Client: The target is a DNA base-flipping protein from Microbacteriaceae: MADAPGDDAVDFEGLVIGVVESIPEGFVMTYGQVAAAFGSRSSRGVGRVMAHAGHGLPWWRVIRASGHPPDGHEQEALQHYRAENTPLRWSRAGTWRVDLARAAWRG

The starting binder is this nanobody, numbered sequentially along its chain: EVQLLESGGGEVQPGGSLRLSCAASGFTVSGTAISWYRQAPGKQREWVSVITGSGGTSYAESVKGRFTISRDNAKNTLYLQMSSLRAEDTAVYYCVRIGLEPVGGLFQARIYWGQGTLVTVKP

Predicted starting complex, target first:
């Protein structure tokens, strides 16, 4: 029996970790999409889990709805995106973001 | 299909040690996060430990320094080495995997639990 009952089955942090680990190379999810995968509307809660547990996870695969990785980690994230062939969109000013239309994970 | 089978539980004296195993099938333990949870009699399930796809480990404060999570990718098996056991460690221990399923253009988490293995630390 693989199922467990009730609201104490898996805590919020465990759900975030499990979902984030499931995102394959070259794909991303937004903070809101990670929460929605287990029926939550708490994108801020996902952000908090990523802030304290994220360095052991493929954290660059979780992004803001704007297409941007976490503030302060853009150079490191870009290295991962290049290595994983994550689609990017470049602005005329030379800035970049993840191209969500092409990089969204759909299975 | 995804299955998780725990073993290695039993009775032990305070201060003793046990090693729990979780044999996985239907997925590869390498590259995924897998957790141990436990449920003591009359209490809610609580998180114990996780090993991530990259090999990072984390522990609940109550078990830090006494429990070690590890995995053997060749055997597709997860371990929880428990030492310095106390009465409050008495519980059924479960290994848990969370996966994603596509549903209508969105993803839903699916939680896979093992059947559990009982650890009893004698008073």
């Amino acid at each position: 029996m693989a199922d467990a009952p009730g609201d104490d089955a898996v805590d919020f942090e465990g759900l975030v970790i499990g979902v984030v680990e499931s995102i394959p190379e070259g794909f991303v999810m937004t903070y809101g999409q990670v929460a929605a995968a287990f029926g939550s509307r708490s994108s801020r809660g996902v952000g908090r889990v990523m802030a304290h547990a994220g360095h052991g996870l493929p954290w660059w695969r979780v992004i803001r709805a704007s297409g941007h990785p976490p503030d302060g980690h853009e150079q490191e994230a870009l290295q991962h995106y290049r290595a994983e062939n994550t689609p990017l969109r470049w602005s005329r000013a030379g800035t970049w973001r993840v191209d969500l239309a092409r990089a969204a994970w759909r299975g | 299909e995804v299955q998780l089978l725990e073993s290695g539980g039993g009775e032990v004296q305070p201060g003793g040690s046990l090693r729990l195993s979780c044999a996985a099938s239907g997925f590869t333990v390498s590259g995924t996060a897998i957790s141990w949870y436990r449920q003591a009699p009359g209490k809610q399930r609580e998180w114990v430990s996780v090993i991530t796809g990259s090999g990072g480990t984390s522990y609940a404060e109550s078990v830090k320094g006494r429990f070690t999570i590890s995995r053997d990718n060749a055997k597709n098996t997860l371990y929880l080495q428990m030492s310095s056991l106390r009465a409050e460690d008495t519980a059924v221990y479960y290994c848990v995997r969370i996966g994603l399923e596509p549903v209508g253009g969105l993803f839903q988490a699916r939680i896979y639990w093992g059947q559990g293995t009982l650890v009893t630390v004698k008073p």

Consultant: All structures and binding effects discussed here are computed predictions, not laboratory measurements.

Client: How does Q108D in the binder affect the thermodynamic favourability of binding?

Consultant: It is predicted to fall sharply. Q108, in the CDR3 loop, only grazes target A37, yet with aspartate the binder has no reliable placement. The negative charge may be unwelcome, but so light a contact explains little. The starting sequence remains the working design.

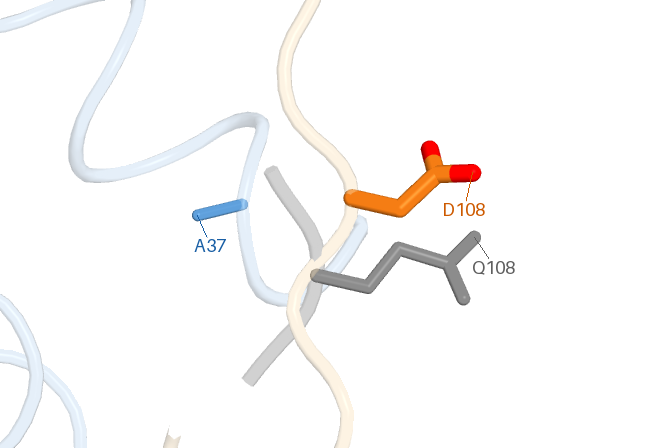
Q108D beside target A37, with the old side chain gray, the new one orange and target residues blue. The close-ups each come from a single predicted structure, whose polar contacts are dashed; some don't hold up in repeat predictions, and the text doesn't count them.

Client: We are deciding what to keep. Should A109G bind worse than the working design?

Consultant: Yes, it is expected to bind worse, so alanine stays. In CDR3, A109 makes a backbone-to-backbone hydrogen bond with target A37 and rests against target F38. With glycine, the pose becomes uncertain. Removing the methyl group probably costs packing and loosens the backbone that forms this bond.

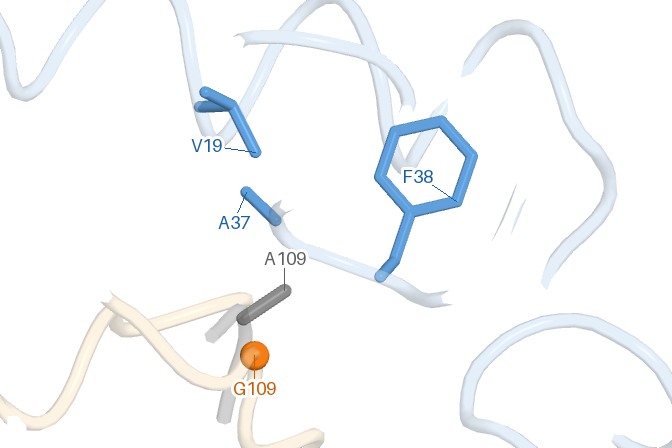
A109G with target V19, A37 and F38.

Client: I need something at least as good as the working design. Does T32K clear that bar?

Consultant: Yes, its predicted binding is about equal. T32 in CDR1 brushes target E21, while lysine finds no lasting partner, and binder T52 loses its hydrogen bond to the backbone of target G56. With no advantage, the substitution is not carried forward.

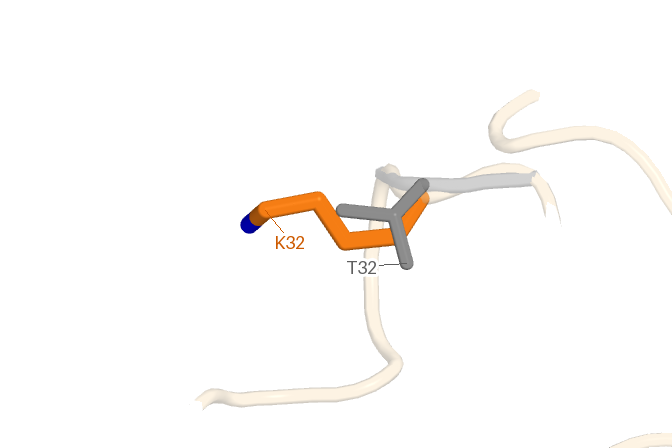
T32K, with the old binder laid onto the new pose and no target residue close enough to draw.

Client: Would you classify L100Q as affinity-enhancing, affinity-reducing or neutral?

Consultant: Affinity-reducing, by prediction. L100 in CDR3 nestles against target V19, S22, M29 and W105, whereas the glutamine design cannot be placed with confidence. That patch is largely nonpolar, and probably offers an amide little in return for the water it must shed. Leucine stays.

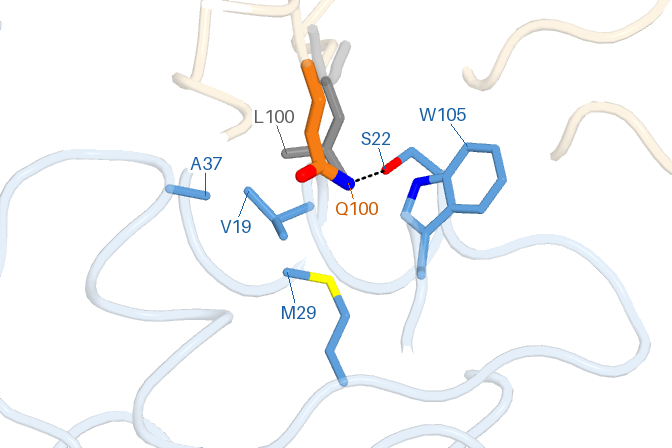
L100Q among target V19, S22, M29, A37 and W105.

Client: Up, down or flat: how does F107V affect binding?

Consultant: Up, in the predictions. The CDR3 phenylalanine lies against target M29, W105, R106 and G107, and valine retains M29 and R106. Elsewhere, the backbone of binder I98 gains a hydrogen bond to target S22, while binder T52 loses its bond to the target G56 backbone. A smaller nonpolar side chain may let the loop settle better despite touching less. F107V enters the working design.

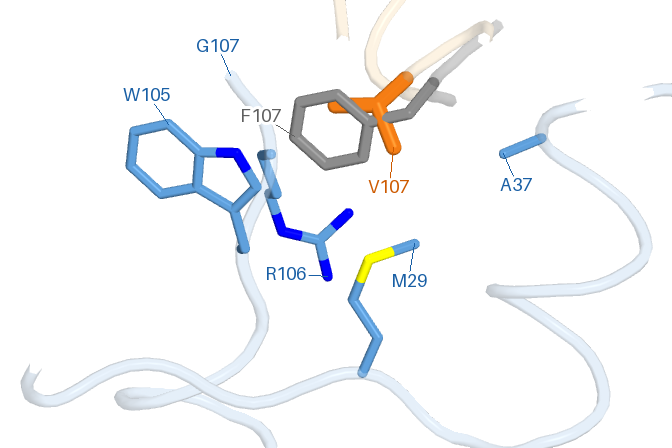
F107V with target M29, A37, W105, R106 and G107.

Client: What does G53S do to the favourability of binding?

Consultant: It is predicted to rise greatly. G53 in CDR2 already hydrogen-bonds through its backbone to E21, on a target helix. Serine keeps that bond and adds one from its side chain, and the backbone of binder A33 now bonds to E21 too. A hydroxyl is a good donor for a carboxylate, which likely explains the gain. The working design now carries G53S/F107V.

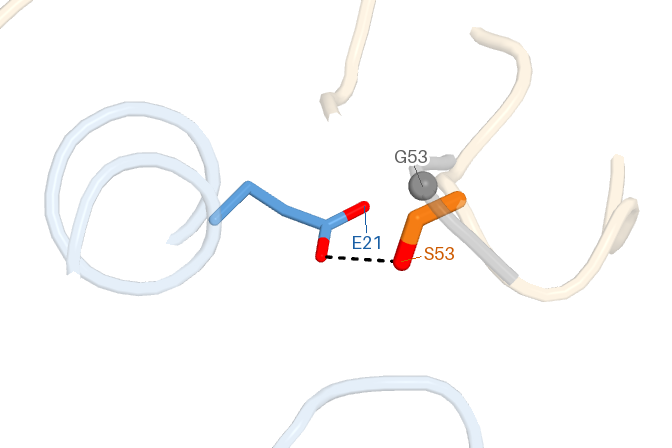
G53S beside target E21.

Client: Does Q108R at least equal the working design?

Consultant: Yes, it roughly matches it in modelled binding. Arginine skims target A37 just as glutamine does. Since this long, positive residue is tolerated, aspartate's trouble may lie in its negative charge or shorter reach. The working design keeps Q108.

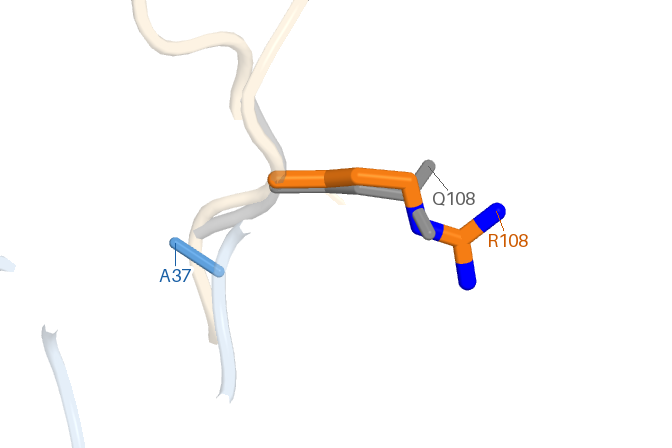
Q108R beside target A37.

Client: Should I expect R97G to bind worse than the working design?

Consultant: Yes, the prediction is far worse, and it is set aside. R97 in CDR3 has only a glancing contact with target S22, and glycine has nothing steady. That small loss does not explain the drop. Perhaps a substantial side chain at the base of the loop supports its shape.

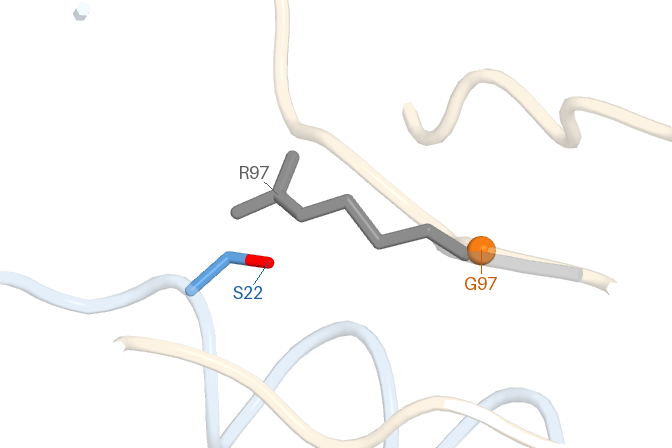
R97G beside target S22.

Client: Is A109L affinity-enhancing, affinity-reducing or neutral?

Consultant: Strongly affinity-reducing, as modelled. Leucine still meets target F38, but the backbone bond to target A37 disappears. Binder V107 leaves target M29 and R106, and binder I98 loses its bond to target S22. New hydrogen bonds join binder Y37 to target D11 and the binder L100 backbone to S22, and I98 reaches target V10, without making up the difference. The extra bulk seems to displace CDR3, so alanine remains.

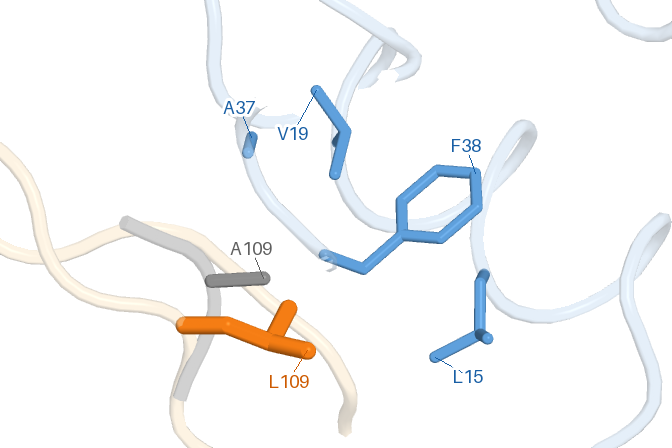
A109L among target L15, V19, A37 and F38.

Client: Does binding go up, down or stay flat with I111P?

Consultant: Predicted binding goes down. I111 in CDR3 covers target V10 and L15, while proline scarcely reaches V10. Binder I98 also trades L15 for V10, and binder Y37 gains a hydrogen bond to target D11. The likely cost is poorer coverage of this nonpolar patch, possibly along with proline's restricted backbone. Isoleucine is retained.

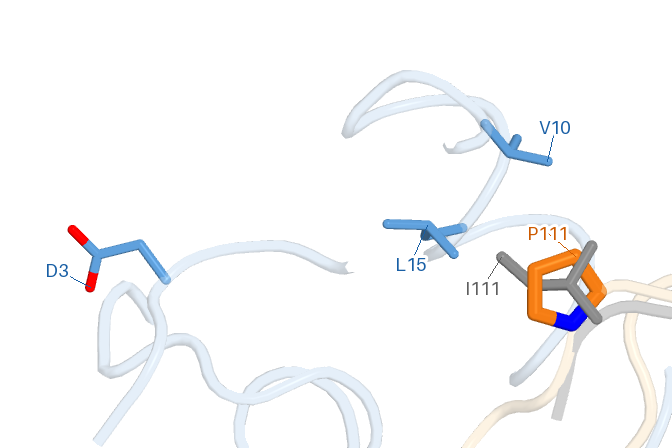
I111P with target D3, V10 and L15.

Client: How does S53N change the favourability of binding?

Consultant: It drops steeply in the predictions. Asparagine preserves the backbone bond to target E21, but the side-chain bond goes, as does the one from binder A33. Although an amide can also donate hydrogen bonds, its size and geometry apparently suit this spot less well than a small hydroxyl. Serine stays.

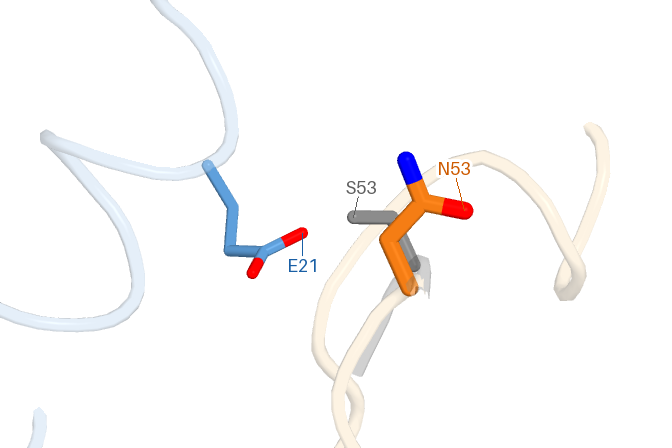
S53N beside target E21.

Client: For deciding what to keep, should R110N bind worse than the working design?

Consultant: Yes, it is expected to be much worse. Neither arginine nor asparagine at this CDR3 position holds a lasting contact with the target, so the contacts offer no explanation. An effect on loop shape or overall charge is possible. R110 is kept.

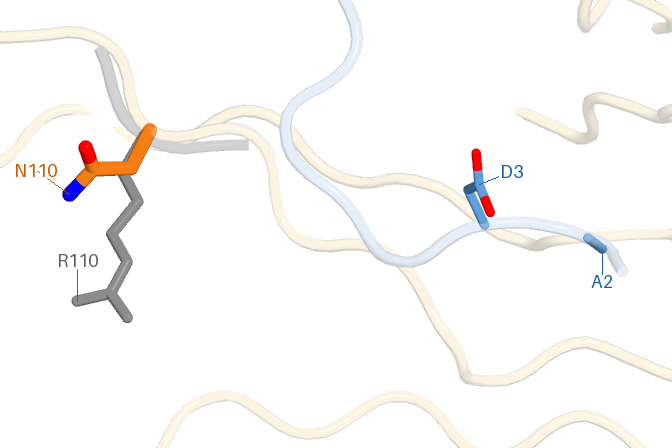
R110N with target A2 and D3.

Client: Does T32N meet the standard of the working design?

Consultant: No, its predicted binding falls short. T32 now lightly touches target E21 and S22, and asparagine brushes only E21. That difference is a weak explanation, given that lysine is tolerated in the starting design without any steady contact. Threonine remains.

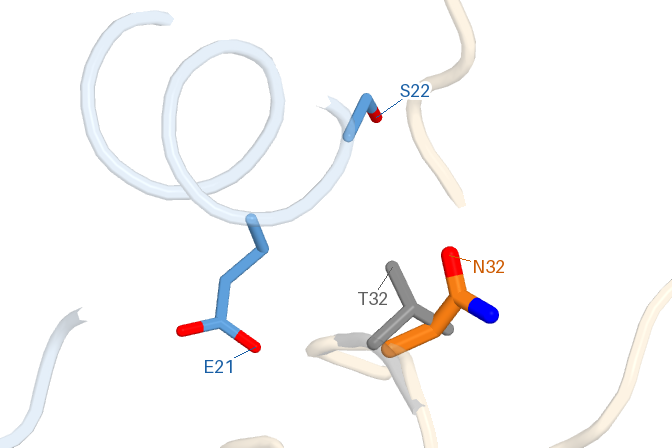
T32N near target E21 and S22.

Client: How would you classify the effect of T52S on affinity?

Consultant: As strongly reducing predicted affinity. T52 in CDR2 leans on target L57, whereas serine merely grazes target E21 and G56. The backbones of binder A33 and S53 lose their bonds to E21, and binder S54 loses its bond to the G56 backbone. Threonine's extra methyl group plausibly seats the loop so that its neighbours can form those bonds. T52 stays.

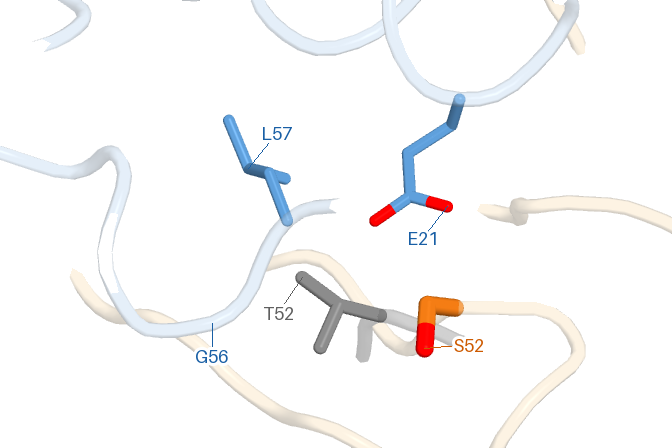
T52S with target E21, G56 and L57.

Client: Up, down or flat for L100Y?

Consultant: Far down, by prediction. In the working design, L100 sits against target V19 and S22. Tyrosine keeps S22 and reaches target W105 but gives up V19. Binder I98 loses its backbone bond to S22 while picking up target G14, and binder Y37 bonds to target D11. The ring probably fits poorly here. Together with the glutamine result, this suggests a preference for an aliphatic side chain, and leucine is kept.

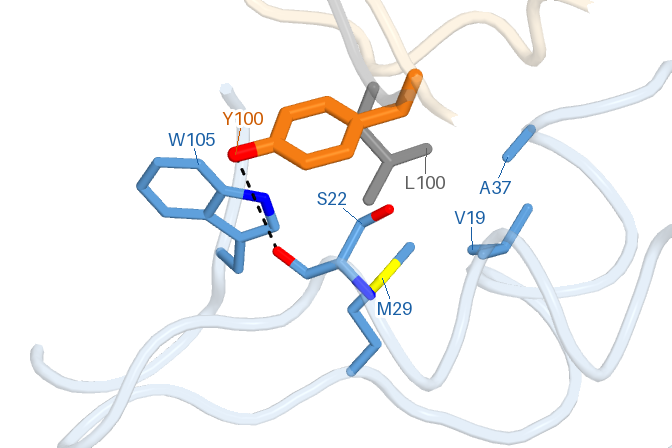
L100Y among target V19, S22, M29, A37 and W105.

Client: How is the favourability of binding affected by R97Y?

Consultant: It is predicted to go up. Tyrosine, like arginine, only skims target S22, and binder A33 loses its backbone bond to target E21, so the contacts do not account for the gain. Given the glycine result, a large side chain may brace CDR3, with a rigid ring doing so better. R97Y joins the working design.

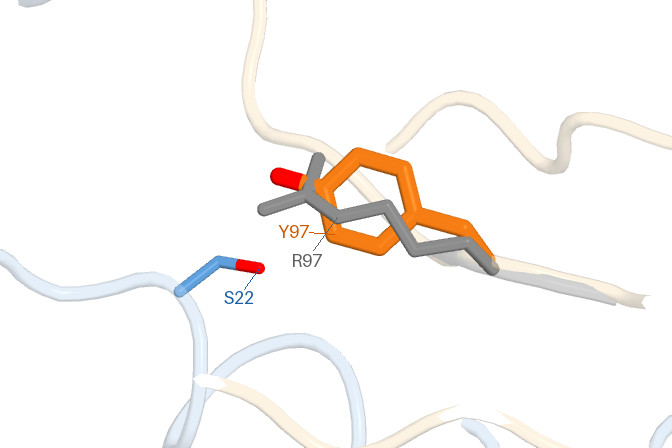
R97Y beside target S22.

Client: Which design is best overall?

Consultant: G53S/R97Y/F107V, which has a confidently modelled interface and is predicted to bind far better than the start. Its sequence is: EVQLLESGGGEVQPGGSLRLSCAASGFTVSGTAISWYRQAPGKQREWVSVITSSGGTSYAESVKGRFTISRDNAKNTLYLQMSSLRAEDTAVYYCVYIGLEPVGGLVQARIYWGQGTLVTVKP

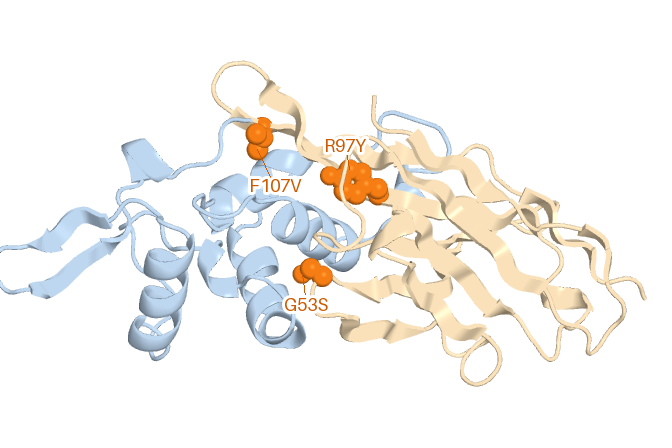
The whole final complex, with the target pale blue, the binder pale orange and the G53S/R97Y/F107V side chains as orange spheres.

Client: What does this target want from a binder?

Consultant: The predictions favour a closely fitted polar contact in CDR2 alongside nonpolar packing in CDR3. In CDR2, that means serine at 53 to hydrogen-bond with target E21 and threonine at 52 against target L57, with binder S54 bonding to the target G56 backbone.

In CDR3, they favour aliphatic side chains of suitable size: leucine at 100 against target V19 and S22, valine at 107 against target M29, W105 and R106, and isoleucine at 111 against target V10 and L15. Alanine suits 109, where the backbone pairs with target A37. Binder I98 packs against target L15 and G18, and framework residues Y37 and W113 cover target V10, though no substitution tests these. Tyrosine at 97 and arginine at 110 are preferred despite little or no direct contact.

The predictions argue against glycine at binder positions 97 and 109, leucine at 109, glutamine or tyrosine at 100, aspartate at 108, proline at 111, and asparagine at 32, 53 or 110. They also favour caution with small changes around target E21, where even trimming binder T52 to serine carries a large predicted cost.